Mutations in an antibody Fv modelled against a Bacillota HTH domain-containing protein

The starting design was an antibody Fv set against helices and an adjoining loop of a helix-turn-helix (HTH) domain-containing protein from Bacillota. All structures and mutation effects were computed predictions, not measurements.

Target: MISLTKRQMDILKQLLGQADYINVKQLAELYEVSERTIRYDLDFIESFLKEYDVTLIRKPGKGIYVRVK

Starting Fv: VH: EVQLQQSGPELVKPGASVKISCKTSGYTFTSNSIYWVKQSLGKSLEWIGGNGINTGRATYKQFFKGKATLTVDKSSSTAYMELRSLTSEDSAVYYCARLAFIRGSSGFFWGQGTSVTVSS VL: DIVMTQSQKFMSTSVGDRVSVTCKSSQNISFLLAWYQQKPGQSPKALIYSASDRASGVPDHFTGSGSGTDFTLTISNVQSADLAEYFCQQMLDRPFTFGGGTKLEIK

Computed backbone of the complex, before any changes:
Amino acid sequence: MISLTKRQMDILKQLLGQADYINVKQLAELYEVSERTIRYDLDFIESFLKEYDVTLIRKPGKGIYVRVK
Amino acid sequence: EVQLQQSGPELVKPGASVKISCKTSGYTFTSNSIYWVKQSLGKSLEWIGGNGINTGRATYKQFFKGKATLTVDKSSSTAYMELRSLTSEDSAVYYCARLAFIRGSSGFFWGQGTSVTVSS
Amino acid sequence: DIVMTQSQKFMSTSVGDRVSVTCKSSQNISFLLAWYQQKPGQSPKALIYSASDRASGVPDHFTGSGSGTDFTLTISNVQSADLAEYFCQQMLDRPFTFGGGTKLEIK
Repeated sequence: MISLTKRQMDILKQLLGQADYINVKQLAELYEVSERTIRYDLDFIESFLKEYDVTLIRKPGKGIYVRVK
Repeated sequence: EVQLQQSGPELVKPGASVKISCKTSGYTFTSNSIYWVKQSLGKSLEWIGGNGINTGRATYKQFFKGKATLTVDKSSSTAYMELRSLTSEDSAVYYCARLAFIRGSSGFFWGQGTSVTVSS
Repeated sequence: DIVMTQSQKFMSTSVGDRVSVTCKSSQNISFLLAWYQQKPGQSPKALIYSASDRASGVPDHFTGSGSGTDFTLTISNVQSADLAEYFCQQMLDRPFTFGGGTKLEIK
């Protein structure tokens, strides 16, 4: 079982509530961390989501989106 | 303070269309999607879909595809839902909502609702 | 779509009592569940998000619990102002479906 930090859980919930892609720069600004930190968080979030058949999509030029398969 | 102000009540005839507005303030409009919920008189809530803010893409519950069209105007921080080919089944209160889990702006925020009455 | 079931459509109670409103999902949704209160003639108001996190300004006599498939909203020391309908909503997968609601009546 992957345990997420508060920031990672908030990012996950923010992504789940989007109807559209959101890019790493926007996330970094919203959570006041570096883009490198966001990419690190997304790796943990992606691992967490695998337990629930939820896919984290990373699309160059568009950003991040979360979808259940 | 985050506010979602919806357009006023609509009384319309079958076959017509209505366009409901949801004007937002108190947060960065592009930070979150706006989603829409239907509530028929005395009944549960149905999620209709969500406005995509950044690219204008929208996501719909299958039942509402073809009935609802979700659009945005970024310059006025306003989301729209158009309902077409109205029938008595479409009579309801419609809500817009914003959900965020970001620092300084977290919360669940609902508009005041827009009553749509389709009279034969 | 994920089905959310609130098995009790109506509940009746008295001021000062403790009541539990239940919600069950058709699949594991982790902690991704919200509770809403809707008073007559008003918009829904968020009470709980992430199964147990109270929304800002919500009194602490509202407590959310559960994870996975079984969730409970507990209202301790019920007040007359708690007369409302209560809905759960799952936030894992689109469409973000709601439970059918539980109407709480105060005697």

Numbering is sequential along each chain. Binder residues are marked HC (heavy chain) or LC (light chain), and unmarked residues are the target's. CDR-H1 and CDR-H2 hydrogen-bonded to the Q18–Y21 loop, while CDR-H3 lay against helical residues D10, K13, Q14 and L30. The light chain reached K13, L16, Y52, Y65 and V68. Each mutant was compared with the baseline, the best design up to that point.

The first mutant was HC N54→D + A100→Y. HC N54 hydrogen-bonded to D20, Y21 and Q26, and HC A100 grazed Q14. The predicted effect was strongly negative, with no reliable binding mode. Aspartate may have been repelled by D20, or tyrosine may have been too large beside Q14.

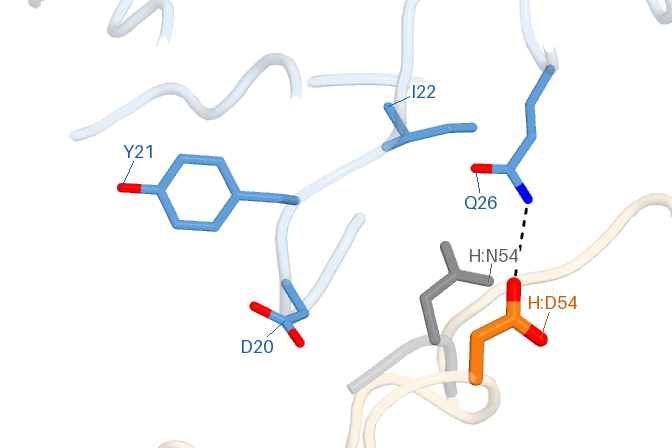
HC N54→D with target D20, Y21, I22 and Q26; close-ups show old side chains gray, new ones orange and target residues blue. Here and below, any dashes link polar atoms that lie close in one sampled model; some don't hold up in repeat predictions, and the text doesn't count them.

In HC S33→P + F101→Y, the serine had hydrogen-bonded to Q18 and A19, and the phenylalanine had packed against D10 and K13. The pair had a strongly negative predicted effect and left the complex poorly defined. Proline lacks both a hydroxyl and a backbone NH, which could have disrupted the loop pairing, though tyrosine may also have contributed.

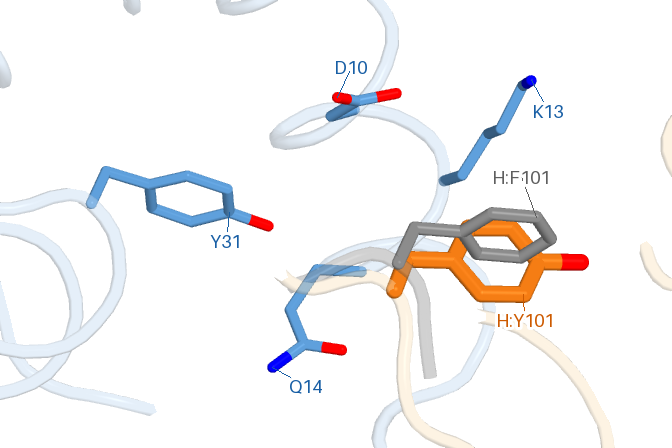
HC F101→Y with target D10, K13, Q14 and Y31.

HC I102→T + R103→P + G104→S altered CDR-H3, where only the isoleucine had lasting contacts, with Q14 and L30. The predicted effect was positive, and this became the baseline. Threonine retained L30, proline gained packing against Y31, and serine stayed free. Proline may have stiffened the loop while offering the aromatic ring a nonpolar surface.

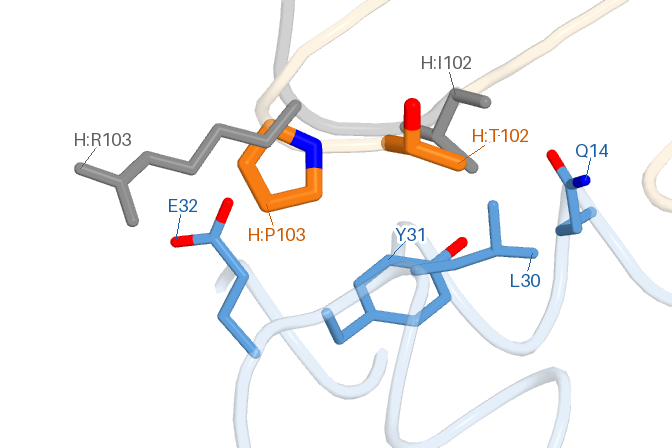
HC I102→T + R103→P with target Q14, L30, Y31 and E32.

HC G52→R + F101→G replaced a glycine skimming A19 and D20 and the phenylalanine against D10 and K13. Here the predicted effect was sharply negative, and no dependable pose emerged. Arginine probably lacked room, while glycine removed a large packing surface.

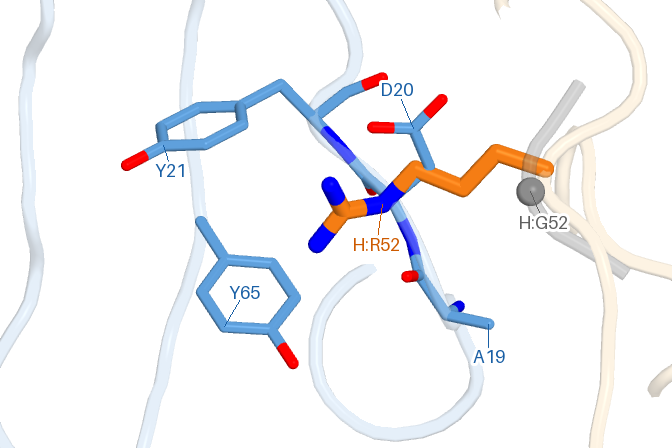
HC G52→R, overlaid on the earlier pose, with target A19, D20, Y21 and Y65.

Next came HC T55→N + T59→A + LC F31→V. HC T55 hydrogen-bonded to and packed against D20, HC T59 brushed A19, and LC F31 rested on M9 and F48. The predicted effect was neutral, so the baseline stood. Asparagine kept a bond to D20, alanine stayed near A19, and valine lost the hydrophobic contacts, suggesting these were dispensable or their loss was offset.

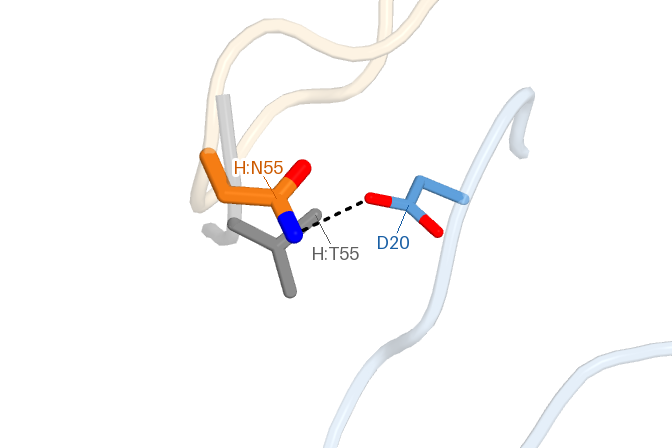
HC T55→N with target D20.

HC S33→L + G50→D enlarged two residues facing A19: the serine bonded to its backbone, and the glycine just reached it. A strongly negative predicted effect followed, without a credible pose. Either larger side chain could have crowded the target loop, and leucine could not replace the hydroxyl.

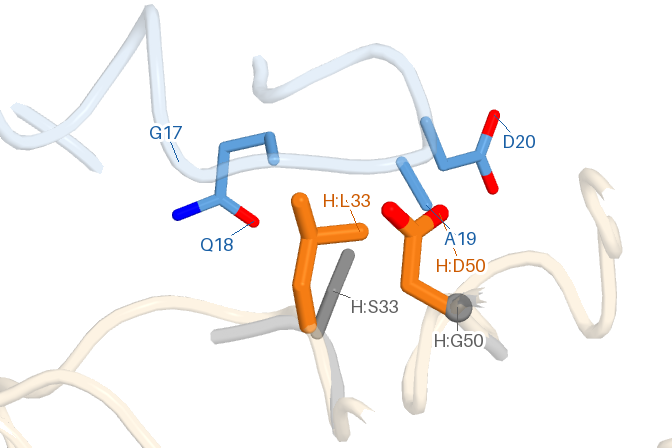
HC S33→L + G50→D, overlaid on the earlier pose, with target G17, Q18, A19 and D20.

Before HC S31→H + G52→D + R57→S, the serine contacted Q14, Q18 and L30, while the other two lay lightly against the A19–D20 stretch. The predicted effect was markedly negative. Histidine kept only L30, and HC N54 lost its bonds to Y21 and Q26. The new serine bonded to D20, but the aspartate pressed against that same acid, suggesting crowding compounded by repulsion.

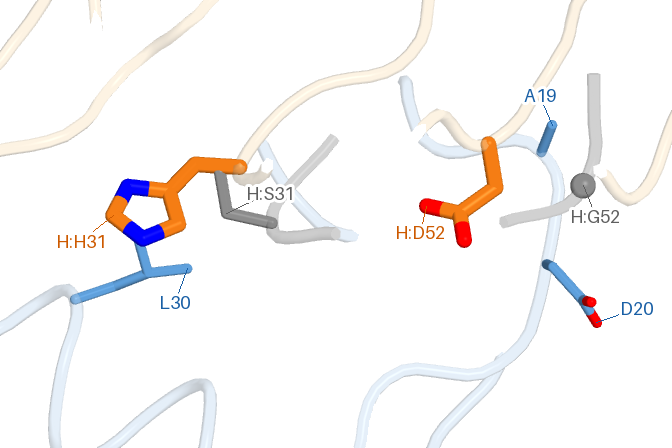
HC S31→H + G52→D with target A19, D20 and L30.

HC I53→L + LC D93→L changed an isoleucine at the edge of D20 and an aspartate lying against V68. Together they had a positive predicted effect and were carried forward. HC L53 made no lasting contact, LC L93 packed against V68, and LC L92 gained Y52. Leucine plausibly suited this hydrophobic patch better than a carboxylate.

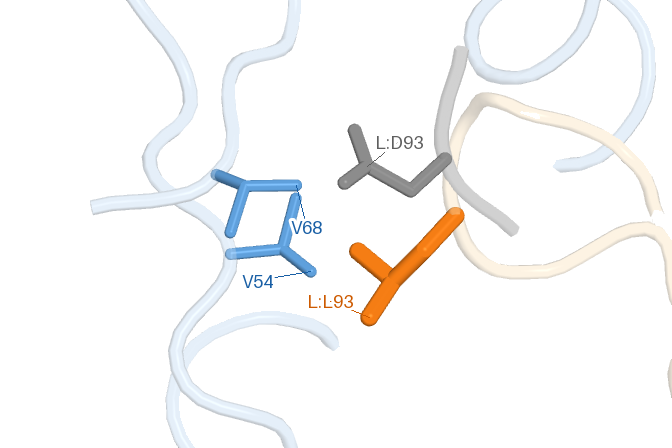
LC D93→L with target V54 and V68.

HC A100→I + F108→D involved little direct contact, as the alanine only grazed Q14 and the phenylalanine had no regular partner. The predicted effect proved positive, giving a new baseline. Neither new residue held the target, but the pose shifted. HC F29 gained Q26 and L30, and HC T30 gained L30, while HC S31 lost Q14 and L30. The benefit was presumably indirect, perhaps through the shape of CDR-H3.

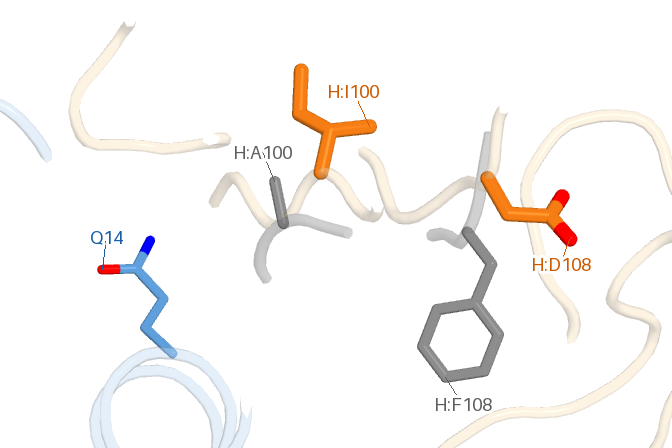
HC A100→I + F108→D with target Q14.

HC S105→E + LC L93→A paired a serine clear of the target with the leucine on V68. The predicted effect was strongly negative. Glutamate found no partner, and alanine still reached V68. HC S33 gained loop contacts, but HC F29 lost L30 and HC N32 lost its bond to D20. Thinner packing at V68 may have unsettled the pose.

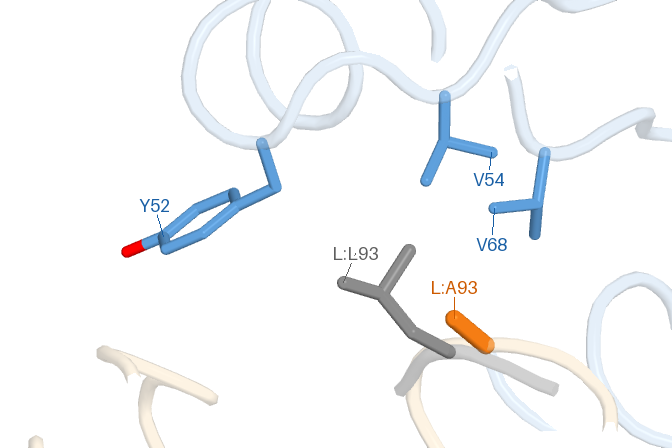
LC L93→A with target Y52, V54 and V68.

In CDR-H1, HC Y27→W + S31→A replaced a tyrosine against D20 and a serine whose backbone bonded to Q18. This mutant's predicted effect was negative. Tryptophan left the target, alanine only brushed Q18, and HC N32 lost its D20 bond. The pair seemed to loosen the fit between the two loops.

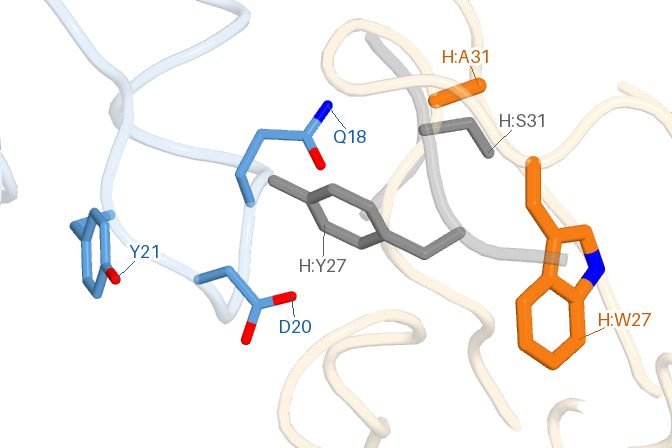
HC Y27→W + S31→A with target Q18, D20 and Y21.

HC G52→E + L53→R changed the glycine beside A19 and D20 and the leucine, whose backbone now bonded to D20. The predicted effect was severely negative, and the placement was uncertain. Every replacement of this glycine had fared badly regardless of charge, suggesting limited space, although none was tested alone.

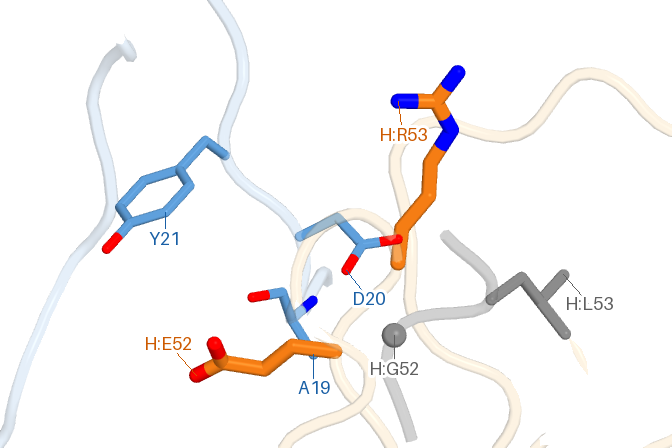
HC G52→E + L53→R, overlaid on the earlier pose, with target A19, D20 and Y21.

HC P103→N + LC L93→A altered the proline against L30 and Y31 and the leucine against V68. The combination had a strongly negative predicted effect. Alanine kept V68, but asparagine disengaged, and a shift in pose took HC F29 and T30 off L30. Reduced nonpolar packing at two separate sites was a likely cause.

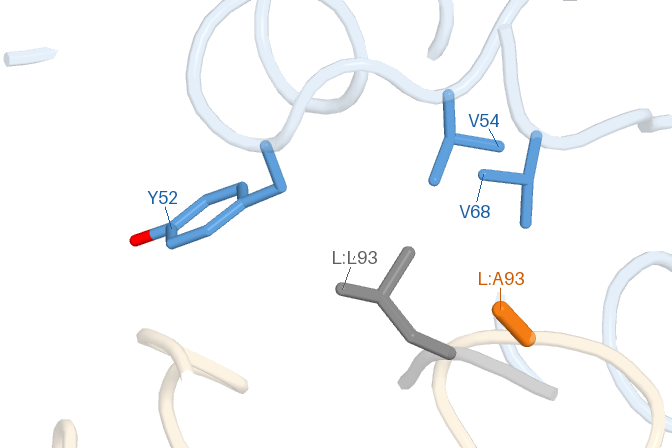
LC L93→A with target Y52, V54 and V68.

For HC N54→H + LC D53→W, the original contacts were a backbone bond to D20 and a salt bridge to K13, respectively. The predicted effect was heavily negative. Histidine preserved the backbone bond, whereas tryptophan packed against K6, and HC F29 and T30 lost their helix packing. Removing the charge partner of K13 probably mattered, though histidine's bulk could also have interfered.

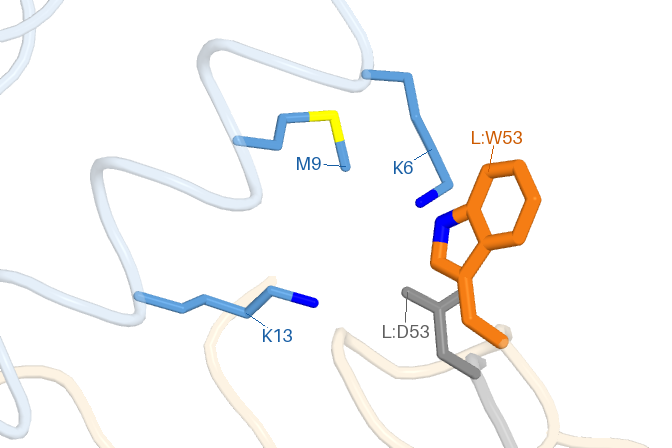
LC D53→W with target K6, M9 and K13.

HC L53→I + S105→E restored the original residue at a backbone contact with D20 and replaced a serine away from the target. A negative effect was predicted. Isoleucine kept the bond and glutamate remained unpaired, while HC N32 lost its bonds to Q18 and D20. The mutated residues' own contacts did not explain the decline.

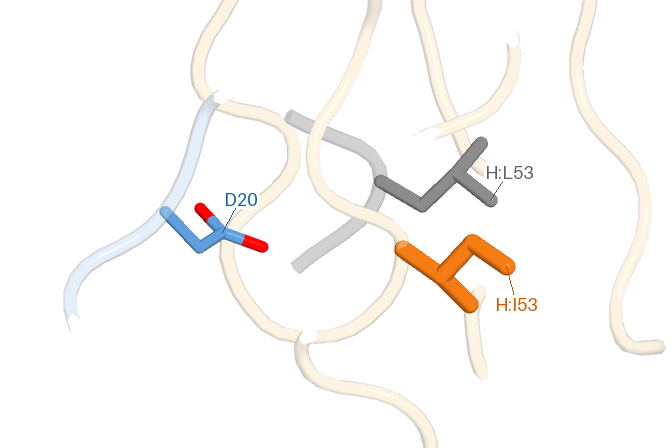
HC L53→I with target D20.

HC Y27→L + S31→F + G56→L changed the tyrosine against D20, the serine bonded to Q18 and a glycine just reaching D20. The predicted effect was negative. HC L27 lost contact, and HC L56 added none. Phenylalanine kept the backbone bond and packed against Q14, I22, Q26 and L30, but HC F29 lost Q26 and L30. The new ring apparently displaced existing packing.

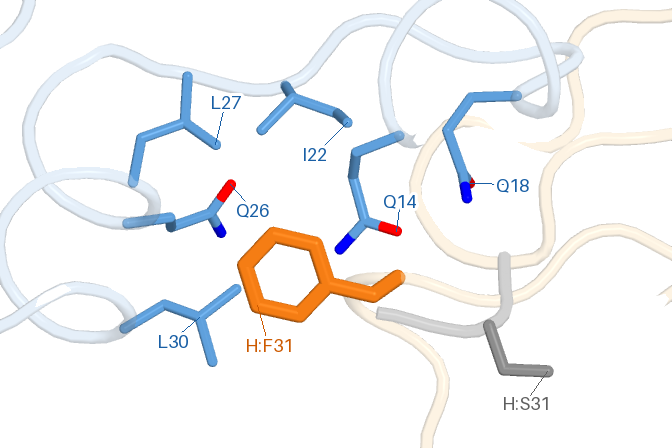
HC S31→F with target Q14, Q18, I22, Q26, L27 and L30.

The best design carried HC I53→L + A100→I + I102→T + R103→P + G104→S + F108→D + LC D93→L. Their combined predicted effect was strongly positive relative to the start, and the interface was modelled with confidence.

Best Fv: VH: EVQLQQSGPELVKPGASVKISCKTSGYTFTSNSIYWVKQSLGKSLEWIGGNGLNTGRATYKQFFKGKATLTVDKSSSTAYMELRSLTSEDSAVYYCARLIFTPSSSGDFWGQGTSVTVSS VL: DIVMTQSQKFMSTSVGDRVSVTCKSSQNISFLLAWYQQKPGQSPKALIYSASDRASGVPDHFTGSGSGTDFTLTISNVQSADLAEYFCQQMLLRPFTFGGGTKLEIK

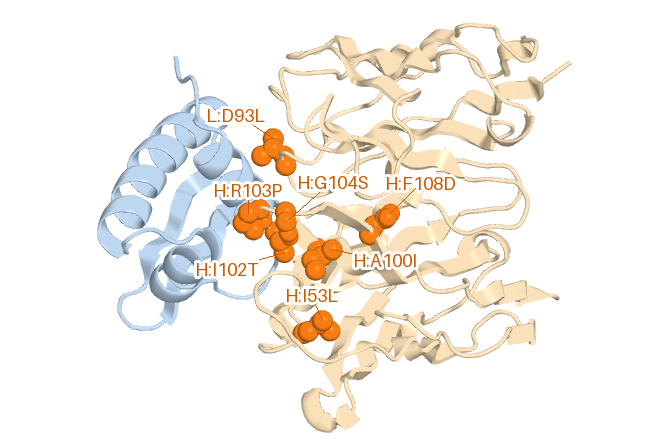
The final complex, with the target pale blue, the binder pale orange and side chains differing from the start as orange spheres.

Overall, the predictions favored close hydrogen bonding to the target's Q18–D20 loop, much of it through backbone, from small or polar residues at HC S31, N32, S33, N54 and T55, with glycine retained at HC 50 and 52. Around that loop they favored nonpolar packing: HC F29 and P103 on L30, HC F101 on Q14, LC L92 on Y52 and LC L93 on V68. HC Y27 lay against D20, and the acidic LC D53 complemented K13. They disfavored added bulk or acidic groups beside A19 and D20, loss of the K13 salt bridge, and trimming of the side chains on V68 and Y31. Because all mutations were made in combination, these preferences remained inferences.